# Minibinder substitutions against a putative 3-methyladenine DNA glycosylase

Target, a putative 3-methyladenine DNA glycosylase from Gemmatimonadota (possibly one domain of it): MERFAVPAPTLARRMLGWRLVSEVGGVRTSGRVIETEAYLGPEDPASHAATRKGRTDRNASMFEGGGTAYLYFTYGMHWCFNVAAGAPGEPGAVLVRALEPLEGREVMEARRGRSRDLTSGPARLCQALGLDGTHDGHRLEGPPLWIEEGDAPDERRIGVSGRVGIRKARRWPLRFFLEGHPDLSGGKAPPSDPRTLPAELHWIHRPGSSIRRSTSTESA

Starting binder, 65 residues: MTELEKRAVQTLKNYVKENGREEGLKNLYEWAEDLYQKFKWDGLDGLPPADIIYKQAKKEILAEQ

Structure prediction before any mutation:
Amino acid sequence: MERFAVPAPTLARRMLGWRLVSEVGGVRTSGRVIETEAYLGPEDPASHAATRKGRTDRNASMFEGGGTAYLYFTYGMHWCFNVAAGAPGEPGAVLVRALEPLEGREVMEARRGRSRDLTSGPARLCQALGLDGTHDGHRLEGPPLWIEEGDAPDERRIGVSGRVGIRKARRWPLRFFLEGHPDLSGGKAPPSDPRTLPAELHWIHRPGSSIRRSTSTESA
Amino acid sequence: MTELEKRAVQTLKNYVKENGREEGLKNLYEWAEDLYQKFKWDGLDGLPPADIIYKQAKKEILAEQ
Repeated sequence: MERFAVPAPTLARRMLGWRLVSEVGGVRTSGRVIETEAYLGPEDPASHAATRKGRTDRNASMFEGGGTAYLYFTYGMHWCFNVAAGAPGEPGAVLVRALEPLEGREVMEARRGRSRDLTSGPARLCQALGLDGTHDGHRLEGPPLWIEEGDAPDERRIGVSGRVGIRKARRWPLRFFLEGHPDLSGGKAPPSDPRTLPAELHWIHRPGSSIRRSTSTESA
Repeated sequence: MTELEKRAVQTLKNYVKENGREEGLKNLYEWAEDLYQKFKWDGLDGLPPADIIYKQAKKEILAEQ
């Protein structure tokens, strides 16, 4: 769990190239993380910690410490898979928006009812890997759902943009993705503008600030 | 209606209840457009166009008086 006990923007960037592994339904499916979004705590108007004004029964998993799965059924329509970031009580979270399919492609095709676009979006990847609300609160260190570290991608291939489909803080630099990857979600993301961050959050954009392995005293 | 259409219509009806009937009906089309775009971008397949969901939700809301 130590690897998840970092600020959400740091985790969102680091998770690129990591693998999400599912044994839901007794079958193995996995994908490489290629697109993430960071959601900060109460100061982030797009975060559930802000929009729900703190901890509720429905967002409790955000507060349970880094590496806790936070699954929610957004607007009654589909599941979104998130990973809690930071220490217990800190409601930072990383939304996984897209995966590159790895193991269990035939299972994913059966679940999706198609042979393409298996994991290229938050709704798609949850359906492909069999994720739903029964996985909310699960610690992502073992079956039926866990995360394996992978090789860090070339830094030059890491894109940064605003987050997809939010109304506020649209240009905060909190979406991270592998540029040019064919399995990226179809979401239309705005360009980032770090100048729109509140002053207390400028550490997110500074060179090197998202990679603070042993020093968390500068975290917002 | 498909299951997705039912869920989308119910989501819009819930928005109207949460915001008051008069204000909800005024905003209903915009909310239907937002819902459609959000879930299109999230990769949700099979959701019908916003105007179809809007018309059905409005019909059901008005019939509940």

The site centred on the target's F73–H78 stretch, where a turn carrying Y75 joins strands bearing F73, M77 and H78. Nearby lay target P122, A123, loops around G165 and G187, and the arginines R97, R112, R114, R124 and R167. The binder met this surface with its first two helices and the loop following them.

All structures, and all verdicts on whether binding rose, fell or held, came from computation rather than measurement. Each candidate was built from and compared with the parent, the best design up to that point.

## W31F

Binder W31, in helix 2, had no steady contact with the target. With W31F in place, binding was predicted to improve, and this candidate became the parent.

F31 made no steady contact either. However, binder L35 now packed on target Y75 and binder L44 on target H78, while binder D45 lost its salt bridge to target R124. The smaller ring may have let helix 2 settle closer.

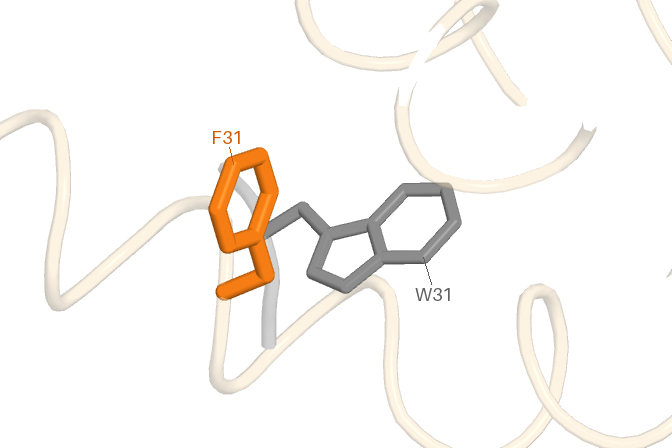
W31F, with no target residue close enough to draw; close-ups show the old side chain in gray, the new in orange and target residues in blue. The close-ups each come from a single predicted structure, whose polar contacts are dashed; only those that persist from model to model count as bonds in the text.

## R7W and W41K

Binder R7, in helix 1, rested on target F73. Binder W41, in helix 2, lay against target V164, G165, G187 and K188, its backbone hydrogen-bonded to target R97. The sequence containing R7W and W41K was predicted to bind far more loosely and was dropped.

It could not be placed reliably on the target. Lysine plausibly covered the glycine-rich loops poorly and added positive charge to a basic site, though R7W may also have contributed.

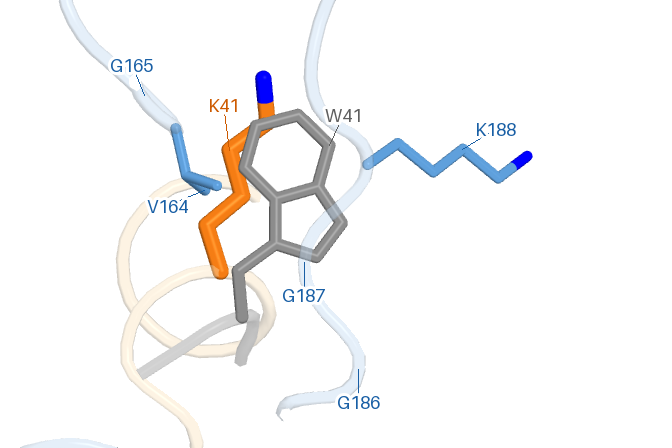
W41K beside target V164, G165, G187 and K188.

## R7L and L35I

This candidate changed binder R7, which touched target F73, and binder L35 in helix 2, which touched target Y75. The predicted result for R7L with L35I was a large setback, and neither was kept.

No dependable binding mode emerged. Leucine lacks arginine's reach, and β-branched isoleucine suits a helix less well than leucine, so either could have been responsible.

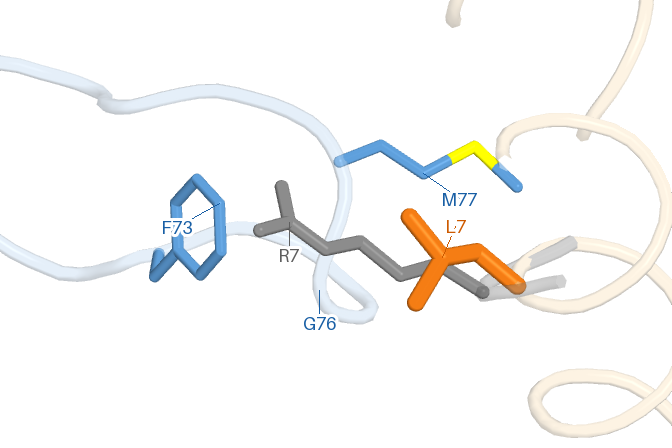
R7L near target F73, G76 and M77.

## R7H and A8M

In binder helix 1, R7 lay on target F73 and A8 on target M77. With R7H and A8M, binding would probably be compromised, so the parent stayed.

H7 touched target G76 and M77 instead, and M8 found no steady partner. Binder T11 lost its hydrogen bond to the target Y75 backbone, and helix 2 traded several contacts. The pair seemed to have shifted the binder, perhaps because methionine needed more room than alanine.

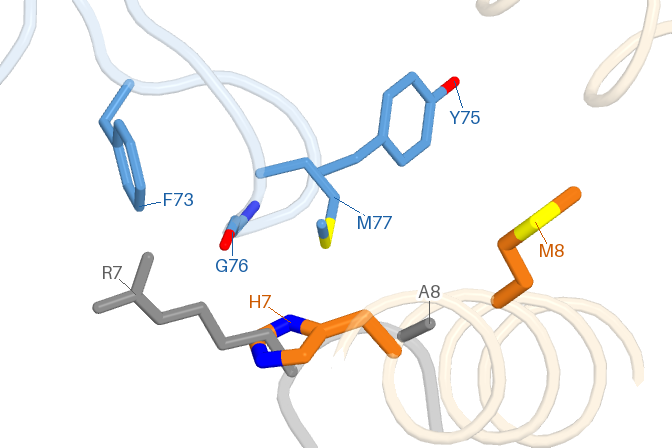
R7H and A8M near target F73, Y75, G76 and M77.

## L35I and D42F

Binder L35 packed on target Y75. Binder D42, in helix 2, hydrogen-bonded to target H78, touched H78 and P122, formed a salt bridge with R97 and made a backbone-to-backbone hydrogen bond with A123. The sequence containing L35I and D42F was expected to bind much more loosely and was discarded.

Its position on the target was uncertain. Phenylalanine probably fitted this polar pocket badly, but L35I was also present in an earlier failure and could share the blame.

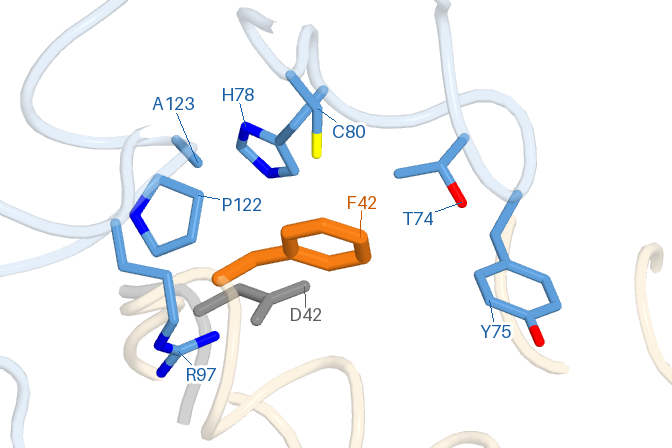
D42F among target H78, R97, P122 and A123.

## L35W

Here binder L35, resting on target Y75, was changed alone. L35W amounted to a predicted setback and was not retained.

W35 packed on target M77 instead, and binder F39 gained contact with target T74. The indole was probably too large to take leucine's place against the tyrosine.

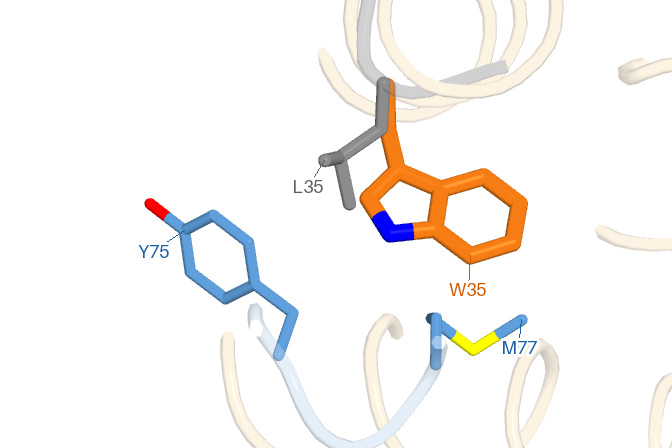
L35W beside target Y75 and M77.

## F39M and I52V

Binder F39, in helix 2, packed on target Y75, M77 and H78, whereas binder I52, in helix 3, had no steady target contact. With F39M and I52V, binding was expected to improve greatly, and both passed into the new parent.

M39 kept the same partners, and V52 stayed off the interface. Binder R7 now packed on target M77 and hydrogen-bonded to its backbone, while binder L44 reached target A123. Flexible methionine may have allowed a closer fit than a rigid ring, although V52 could have helped by adjusting the binder's fold.

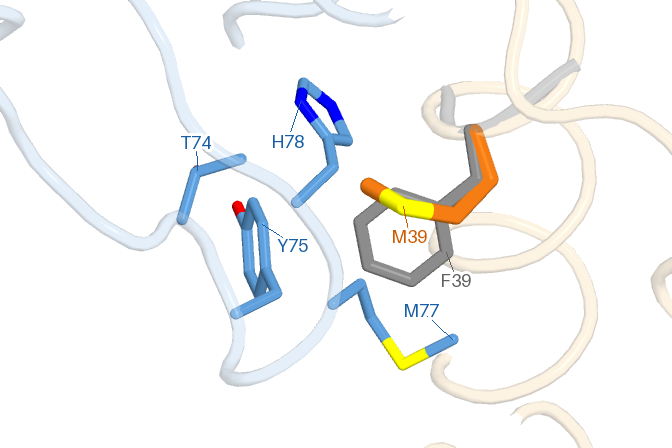
F39M against target T74, Y75, M77 and H78.

## T11I

Binder T11, in helix 1, hydrogen-bonded to the backbone of target Y75. The sequence containing T11I bound far more loosely in the prediction and was rejected.

I11 packed on target M77, while binder R7 lost its hold on that residue. Isoleucine is branched like threonine but has no hydroxyl, so the lost hydrogen bond was the likely cause. A contact between binder F31 and target Y75, present in this parent, also disappeared.

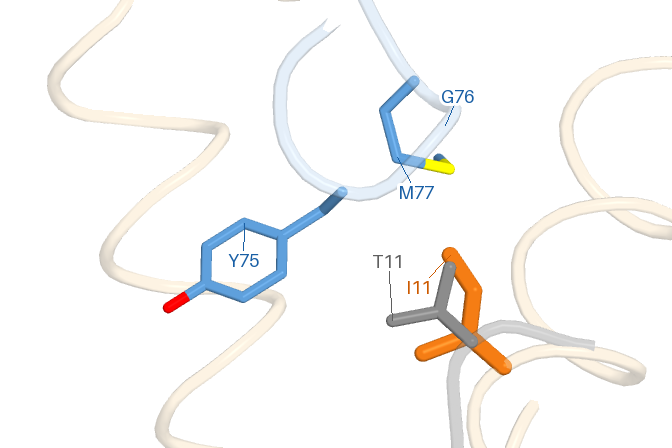
T11I near target Y75, G76 and M77.

## D42Y

Binder D42 still engaged target H78, R97, P122 and A123. D42Y came out as a large predicted setback, leaving the parent in place.

Y42 kept the packing and the backbone bond to target A123, but lost the hydrogen bond to H78 and the salt bridge to R97. The pocket seemed poorly suited to a bulky ring that could not preserve the H78 bond.

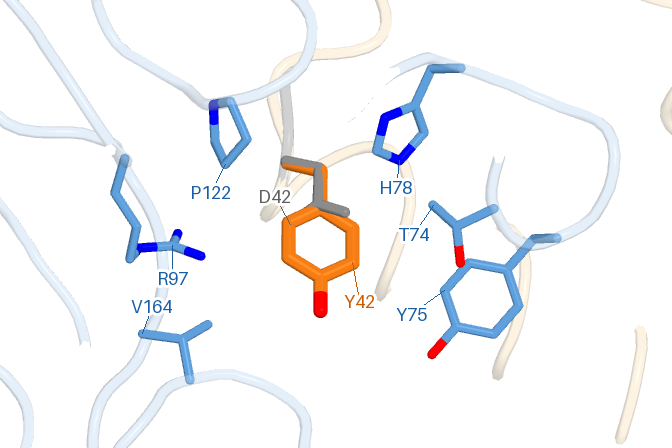
D42Y among target Y75, H78, R97 and P122.

## K38F and D42S

Binder K38, in helix 2, packed on target Y75, with its positive charge close to target R97. Binder D42 bridged target H78 and R97. With K38F and D42S together, binding would probably be severely compromised, and the pair was set aside.

F38 packed on target Y75 and G165. S42 kept the hydrogen bonds to target H78 and A123 but lost R97 and P122. Those losses may have mattered, but this candidate could not separate the substitutions.

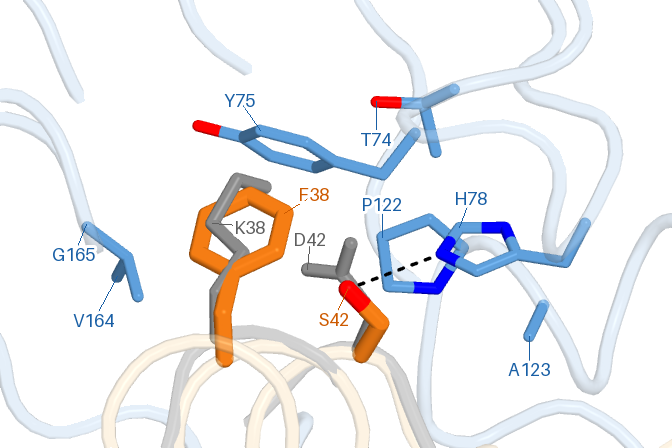
K38F and D42S near target Y75, H78, P122 and G165.

## T11Y

This substitution replaced binder T11, the hydrogen-bond partner of the target Y75 backbone. The sequence containing T11Y was computed to bind more loosely and was not kept.

Y11 packed on target Y75 without that bond. Binder R7 lost its hydrogen bond to target M77, and binder L47 lost contact with M77. Tyrosine's hydroxyl probably sat too far out to stand in for threonine's.

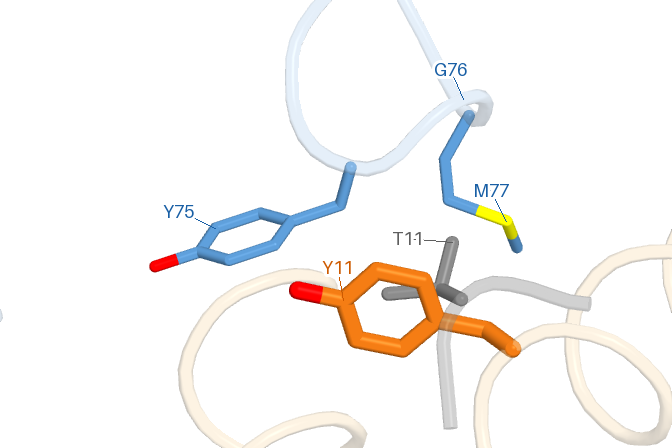
T11Y near target Y75, G76 and M77.

## L47Q

Binder L47, in the loop after helix 2, rested on target M77. L47Q was a neutral change in the prediction, so the parent was retained.

Q47 had no steady target contact, suggesting that leucine had contributed little. The contact between binder F31 and target Y75 vanished here too, so its loss was unlikely to explain the setbacks.

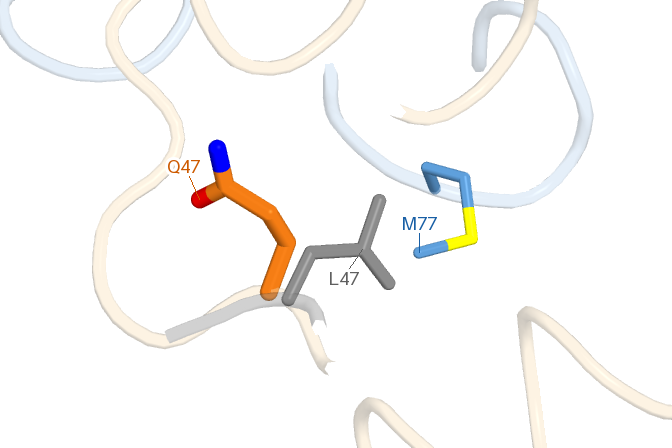
L47Q beside target M77.

## L4R

Binder L4, early in helix 1, only grazed target M77. With L4R, binding would probably be weakened, and the substitution was dropped.

R4 also just brushed M77. Binder R7 lost its packing on target F73 and its hydrogen bond to target M77, and binder D45 no longer packed on target R114. A positive charge one helical turn from R7 may have displaced that side chain.

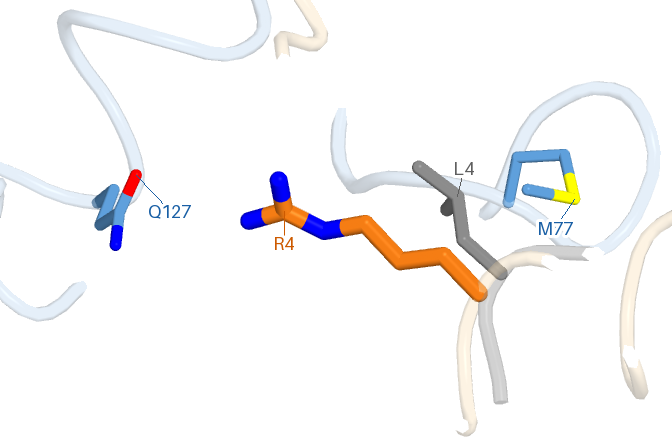
L4R near target M77 and Q127.

## D42S

Binder D42, the partner of target H78, R97, P122 and A123, was now changed to serine alone. The sequence containing D42S was predicted to bind about as tightly as the parent, which stayed.

S42 lost the salt bridge to target R97 but kept the other contacts, including the H78 hydrogen bond. Small size and that bond therefore seemed more important than charge, and D42S by itself did not account for the setback seen with K38F.

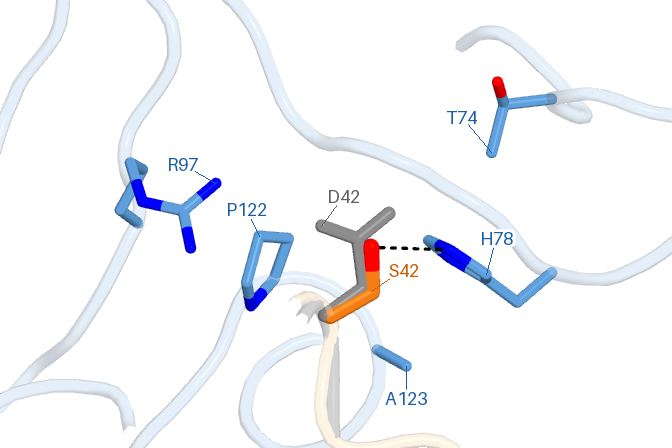
D42S among target H78, R97, P122 and A123.

## N27K and K38F

In binder helix 2, N27 had no steady target contact, while K38 lay on target Y75 near the like charge of target R97. Together, N27K and K38F gave a predicted improvement, and both were carried forward.

K27 stayed off the interface, and F38 packed on target Y75 and G165. Replacing a repelled charge with an aromatic ring was a plausible benefit, although N27K's share was unknown. K38F had fared very differently with D42S, which suggested that its effect depended on its companions; the contacts did not fully explain why.

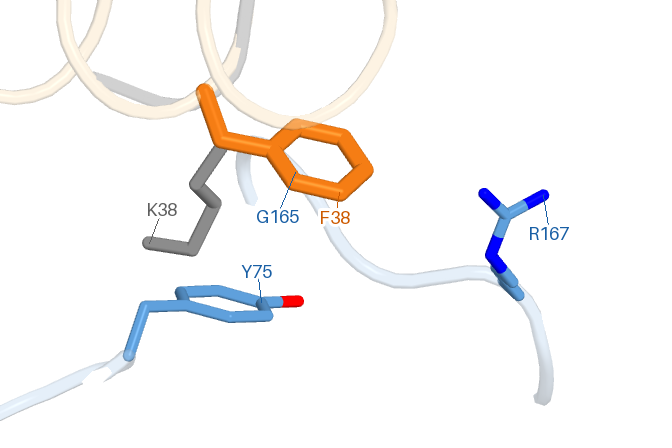
K38F beside target Y75, G165 and R167.

## The best design

The best design carried N27K, W31F, K38F, F39M and I52V: MTELEKRAVQTLKNYVKENGREEGLKKLYEFAEDLYQFMKWDGLDGLPPADVIYKQAKKEILAEQ

It was predicted to bind far better than the starting binder, with a confidently modelled interface that included a salt bridge between binder D34 and target R167.

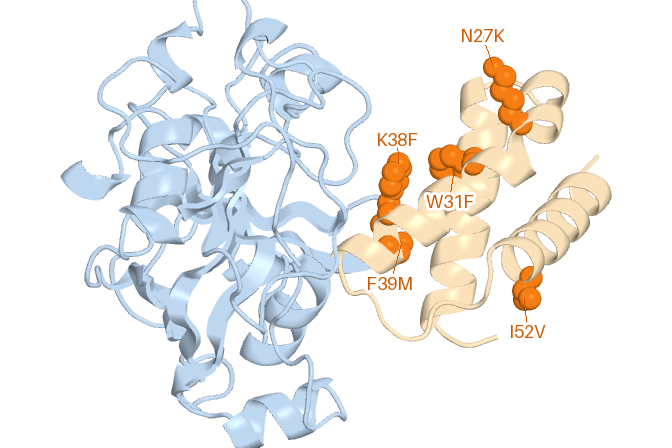
The final complex, with the target in pale blue, the binder in pale orange and side chains that differ from the start as orange spheres.

## What this target wants from a binder

The predictions favored nonpolar side chains around target Y75, M77 and H78: leucine at binder position 35 and, with the caveat that each arrived with a second substitution, phenylalanine at 38 and methionine at 39. Polar anchors held the same stretch, with binder T11 and R7 hydrogen-bonded to its backbone. Binder position 42 favored a small side chain able to hydrogen-bond to target H78, either aspartate or, while K38 remained, serine.

Binder W41 covered the target's glycine-rich loops, binder L44 packed on target M77, H78 and A123, and binder D45 paired with target R112, R114 and R124, though none was tested alone. Binder position 47 tolerated glutamine.

The predictions argued against aromatic rings at binder position 42, isoleucine or tyrosine at 11, tryptophan at 35, arginine at 4, and K38F combined with D42S. Every candidate that replaced R7 or included L35I also fared worse, although each carried another substitution.